The target was a bacterial DUF541 domain-containing protein.

Target sequence: MKRLACTIVGLMLISAPDILDAQDTEWNRYTLEEIGGVHVSVVGNPTCESVGVLSSEVQANAAIKLLESEVDLLTEDEMLENPGLPELRITLQCVVGDQSDVDGAIAYSIEVRVNQAAKMVRDEQVTLAEAVTWYTTAVGVANADDTQQALSGAIDVKLEEFAKAYVEANAEDVG

Starting minibinder sequence: QEDRDKARDRRDKIIRILLKILKILKALTKRIQKKSDASSDDDEYESPEKARRIISALMQFLVKIIIALRRRKRKQ

All structures and effects described here came from a structure prediction model and its scoring of the interface, and none was confirmed by experiment.

## Mutant 1

L22F+Q60L+V63I was predicted to be tolerated, and the starting design remained the current lead. Binder Phe22 reached target Ala60 as well as Ile64, while Leu60 traded a hydrogen bond to the target's Ser56 backbone for packing against Gln59. Binder Ile63 kept target Ala63 but lost Leu67, and the Lys23 salt bridge to target Glu68 disappeared. Gains and losses may have cancelled.

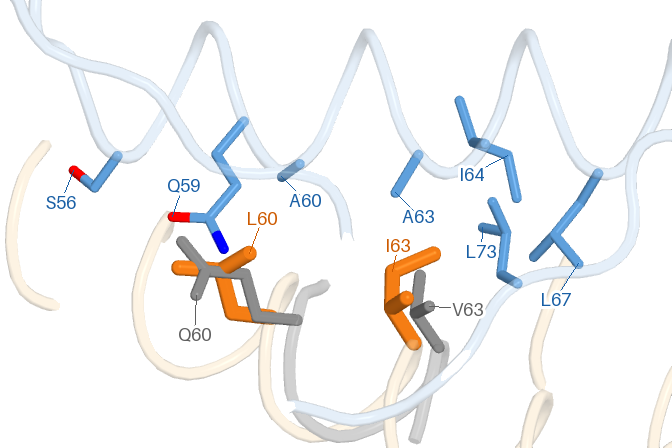
V63I and Q60L near target Ser56, Gln59, Ala60, Ala63 and Leu67, with old side chains in gray, new ones in orange and target residues in blue. Throughout, dashed lines are the polar contacts of just the one model drawn; the text counts only contacts that most of the models share.

## Mutant 2

E49R was superior by the score and became the current lead. Binder Glu49, on the third helix, had only packed against target Leu54. Arginine kept that contact and hydrogen-bonded to the backbone of target Glu49 and Ser50. Its long, positive side chain probably suited the backbone carbonyls and nearby acid better than a negative one.

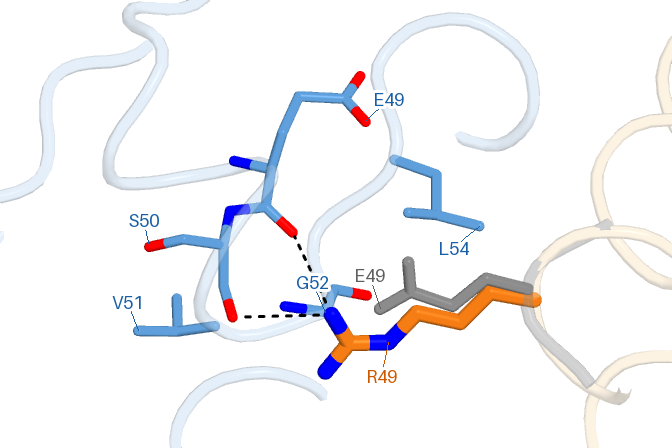
E49R with target Glu49, Ser50 and Leu54.

## Mutant 3

R74K made no appreciable difference to the score and was not kept. In this binder loop, lysine preserved the salt bridge to target Asp72, as expected of an exchange between positive residues.

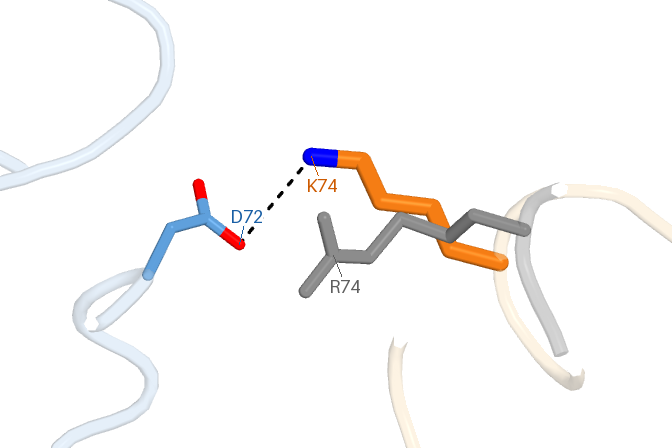
R74K with target Asp72.

## Mutant 4

R53H+Q60R+I67N was far less likely to bind, by the model, which could not place it reliably. In the current lead, binder Arg53 paired with target Glu49, Gln60 lay against target Gln59 and Ala60, and Ile67 packed on target Leu73 and Thr75. Weakening a charge pair or putting polar asparagine against leucine could have been responsible, but the substitutions were not separated.

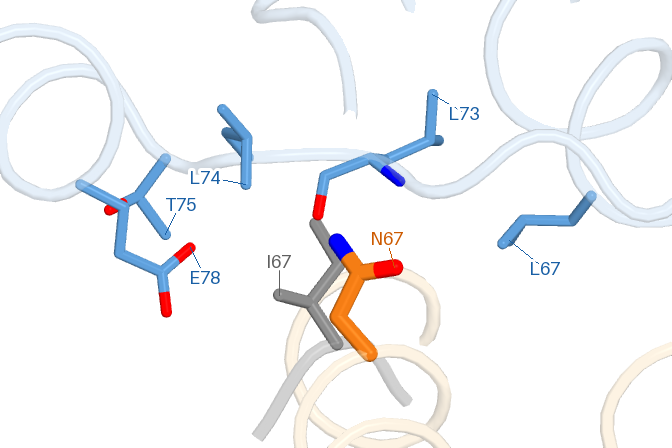
I67N near target Leu67, Leu73 and Thr75.

## Mutant 5

The model rated S56A as tolerated, leaving the current lead in place. Alanine packed against target Ser56 and Glu57 just as the binder's serine had, so the hydroxyl appeared dispensable.

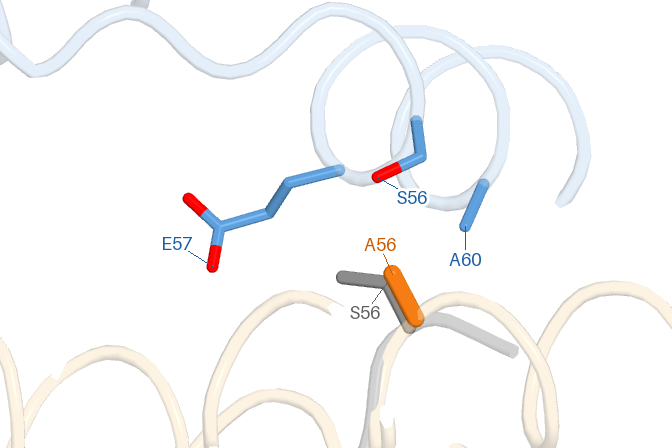
S56A with target Ser56, Glu57 and Ala60.

## Mutant 6

R74L scored level with the current lead and was not adopted. Leucine gave up the salt bridge to target Asp72 and found no lasting contact in its place. That loop interaction therefore seemed to contribute little.

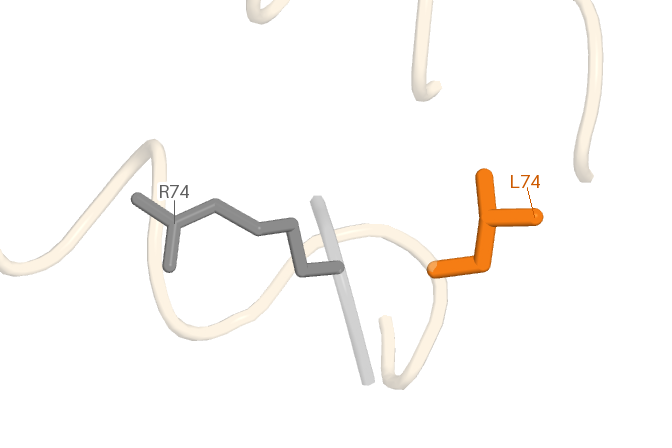
R74L with the old binder laid onto the new pose and no target residue close enough to draw.

## Mutant 7

K26E+R52S+Q60N was predicted to be severely damaging. Binder Arg52 had bridged to target Glu57, hydrogen-bonded to Gln148 and the Gly52 backbone, and packed on Leu54; serine merely grazed Leu54 and Glu57. Binder Arg49 also lost Leu54. Since Glu26 still met target Asn61 and Asn60 still bonded to the target backbone, losing Arg52 was the likeliest cause, although it was not tested alone.

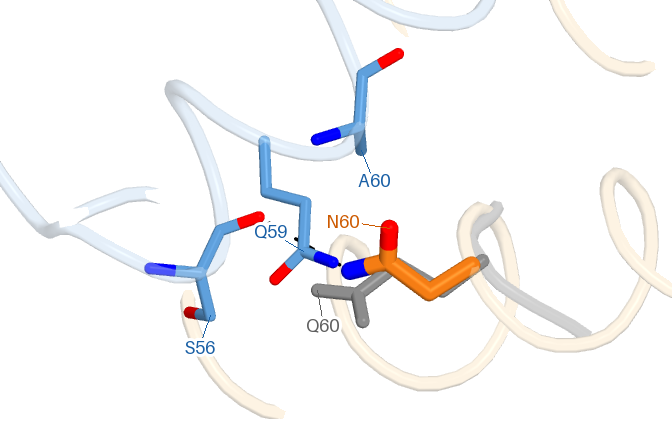
Q60N with target Ser56, Gln59 and Ala60.

## Mutant 8

With R52M+Q60E+V63Y, the design was greatly inferior by the score, and no dependable complex emerged. Methionine could not supply the charge or hydrogen-bond donors of binder Arg52. Glu60 added a charge facing target Ala60, and tyrosine may have been too bulky where binder Val63 had fitted against target Ala63 and Leu67. Any of these could have contributed.

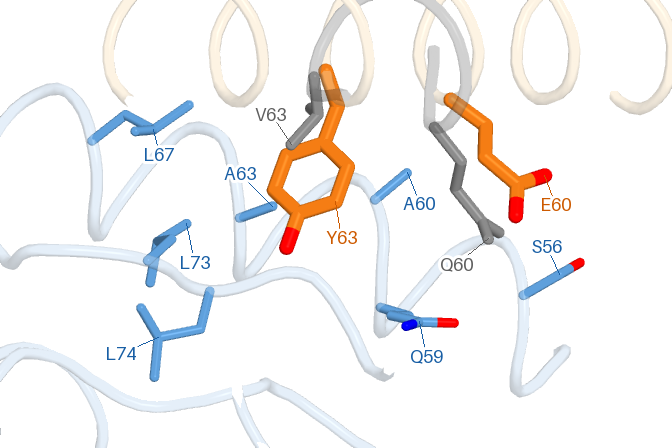
V63Y and Q60E near target Ser56, Ala60, Ala63 and Leu67.

## Mutant 9

R49F+R53N+I66L was less likely to bind, by the model. Binder Phe49 rested on target Gly52 without the arginine's backbone hydrogen bonds, and Asn53 exchanged the salt bridge to target Glu49 for a hydrogen bond to Ser56. Both left target Leu54. Binder Leu66 retained target Leu67, although Leu19 and Val63 lost it. Removing the arginines near the target's acid plausibly explained part of the decline.

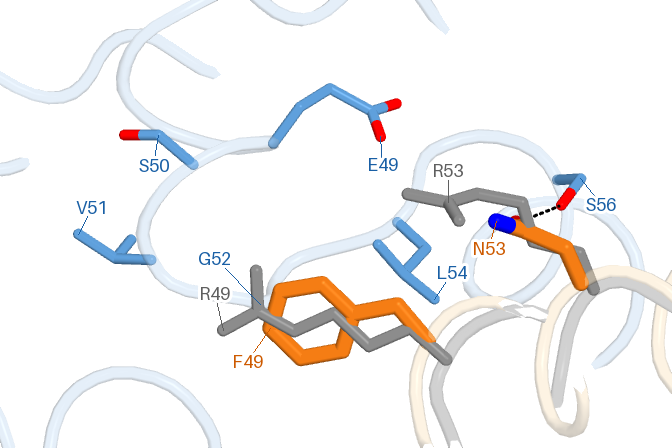
R49F and R53N near target Glu49, Gly52, Leu54 and Ser56.

## Mutant 10

K23R+K26Q+Q33Y, all on the binder's first helix, was neutral by the score and was not retained. Arg23 kept the salt bridge to target Glu68, and Tyr33 still packed on target Gln148. Gln26 gained a hydrogen bond to target Asn61 and contact with Ile64. This may have been offset by binder Asp37 approaching the like-charged target Asp145 and binder Leu19 losing target Leu67.

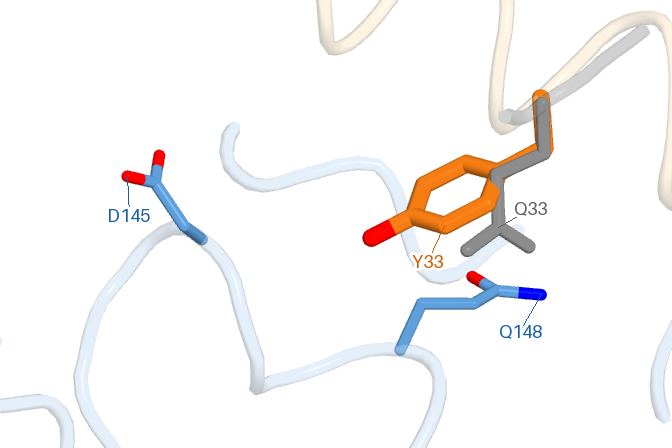
Q33Y with target Asp145 and Gln148.

## Mutant 11

L19F+K26Q+T29A was predicted to be advantageous, and all three substitutions entered the current lead. Binder Phe19 extended the leucine's packing on target Leu67 to Glu68, and Gln26 again engaged target Asn61 and Ile64. Position 29 hardly reached target Glu57 before or after, while binder Arg70 gained a hydrogen bond to the target's Leu67 backbone. The larger aromatic surface may have helped, but no substitution was isolated.

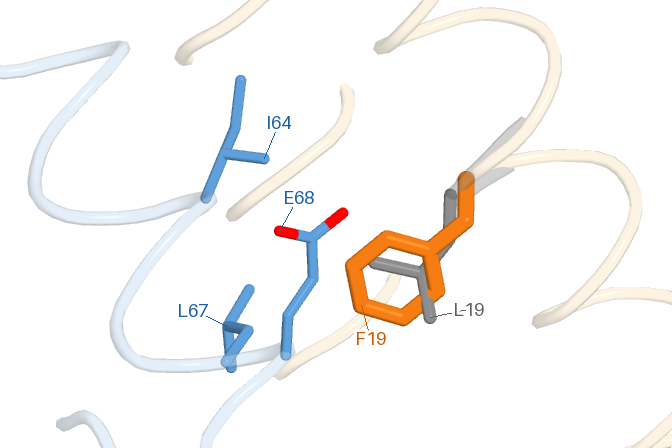
L19F with target Ile64, Leu67 and Glu68.

## Mutant 12

K23H left the score essentially unchanged and was not carried forward. Histidine replaced the salt bridge to target Glu68 with a hydrogen bond, suggesting that a full positive charge was unnecessary here.

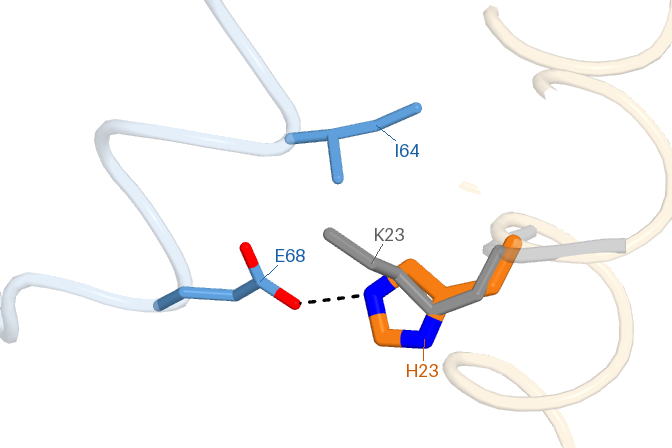
K23H with target Ile64 and Glu68.

## Mutant 13

By the model, R53K+S56D+I67R was much less likely to bind, and its position on the target was uncertain. Lys53 conserved the binder's charge, but Asp56 put an acid where serine had touched target Glu57, and Arg67 put a charge where isoleucine had packed on target Leu73. Repulsion and lost hydrophobic packing were both plausible causes.

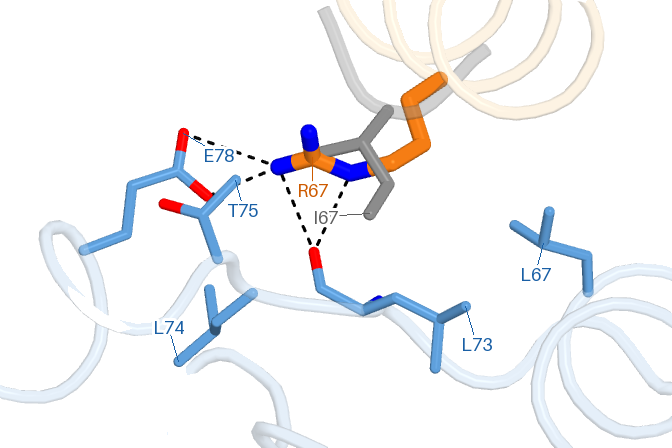
I67R near target Leu73, Thr75 and Glu78.

## Mutant 14

I67F was inferior by the score. The ring kept target Leu73 but lay against Leu74 and Glu78 instead of Thr75. Binder Ile66 and Arg70 both lost their contacts with target Leu67, suggesting that the site needed isoleucine's shape as well as its hydrophobicity.

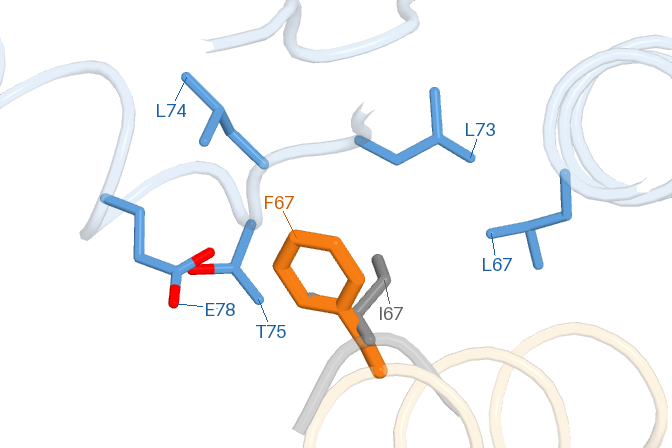
I67F with target Leu73, Leu74, Thr75 and Glu78.

## Mutant 15

R53K+S56A+R70K was predicted to be tolerated but did not displace the current lead. Binder Lys53 maintained both the salt bridge to target Glu49 and packing on Leu54, and Ala56 preserved the serine's contacts. Lys70 lost the hydrogen bond to the target's Leu67 backbone at little apparent cost. This tolerance pointed to S56D or I67R as the problem in mutant 13.

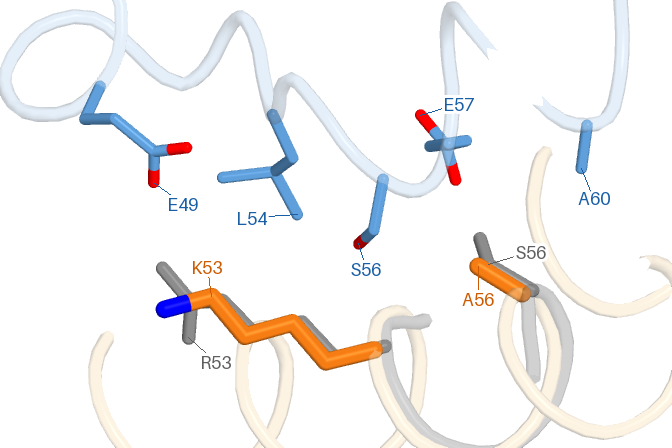
R53K and S56A with target Glu49, Leu54, Ser56 and Glu57.

## Mutant 16

The predicted effect of R52T+M59L+R71I was strongly damaging, and the binder shifted on the target. Thr52 kept only the packing on target Leu54, Leu59 held target Ala60 but lost Ile64, and Ile71 abandoned the salt bridge to target Glu78. Binder Arg49 lost its contacts too. As in mutant 7, Arg52 may have been needed to hold this end of the helix in position.

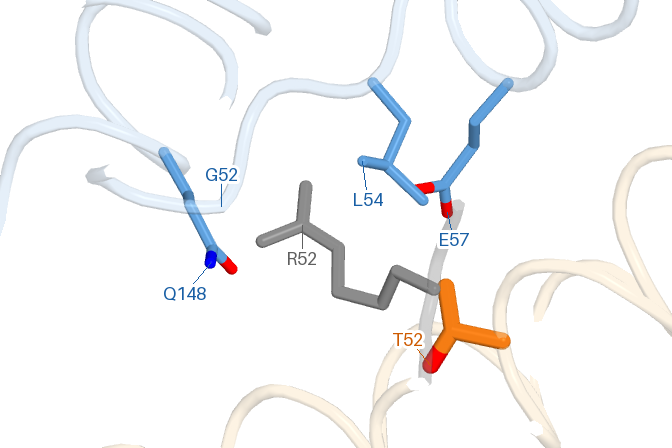
R52T with target Gly52, Leu54, Glu57 and Gln148.

## Mutant 17

R71A was about as likely to bind as the current lead, by the model, and was not kept. Alanine scarcely reached target Glu78 and could not form the arginine's salt bridge. Losing that bridge was thus unlikely to explain mutant 16 on its own.

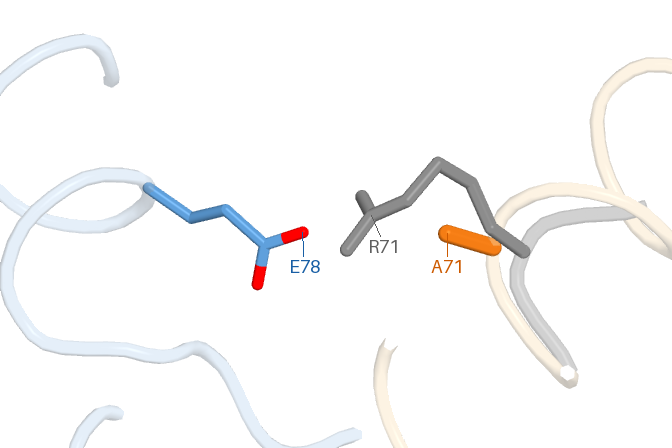
R71A with target Glu78.

## Mutant 18

Q26V+I67L+R70Y proved far inferior by the score, with no trustworthy placement of the binder. Valine could not reproduce the hydrogen bond from binder Gln26 to target Asn61, leucine altered the branching that faced target Leu73 and Thr75, and tyrosine put a ring where Arg70 had bonded to the target's Leu67 backbone. Their individual effects remained unresolved.

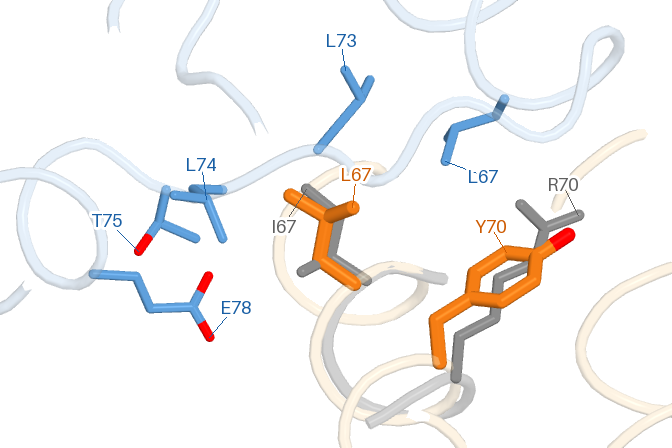
I67L and R70Y near target Leu67, Leu73 and Thr75.

## Design preferences

The best design was mutant 11, which carried L19F+K26Q+T29A+E49R, outscored the starting design and had a confidently predicted interface.

Final sequence: QEDRDKARDRRDKIIRILFKILKILQALAKRIQKKSDASSDDDEYESPRKARRIISALMQFLVKIIIALRRRKRKQ

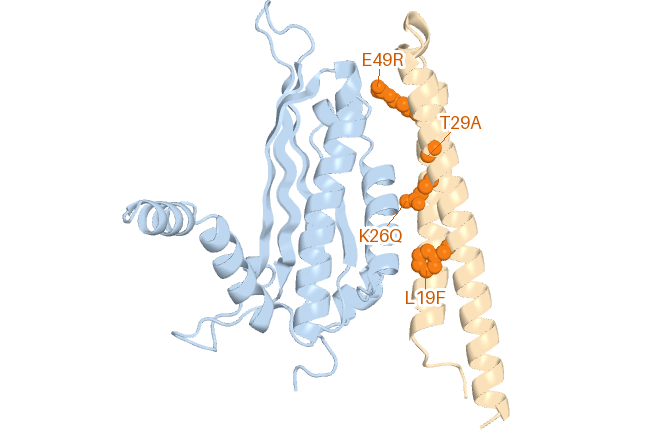
The final complex, with the target in pale blue, the binder in pale orange and side chains that differ from the start as orange spheres.

The predictions favored positive binder residues facing target Glu49, Leu54 and Glu57: arginine at 49 and 52, and arginine or lysine at 53. The benefit of Arg49 was isolated, whereas Arg52 was implicated only through combined substitutions, all severely damaging.

Along the target helix from Ala60 to Leu67, the model favored hydrophobic packing by binder Phe19, Leu22, Met59, Val63 and Ile66, flanked by Gln26 at target Asn61. Beside target Leu73 and Thr75, it preferred Ile67, and every mutant that replaced this residue fared worse. Binder position 56 accepted small, neutral serine or alanine, and position 60 accepted glutamine or leucine. The salt bridges from binder positions 23, 71 and 74 each appeared dispensable.

The predictions argued against removing the positive cluster or reshaping position 67. Less certainly, they disfavored an acid at 56, a charge at 60 and a bulky ring at 63.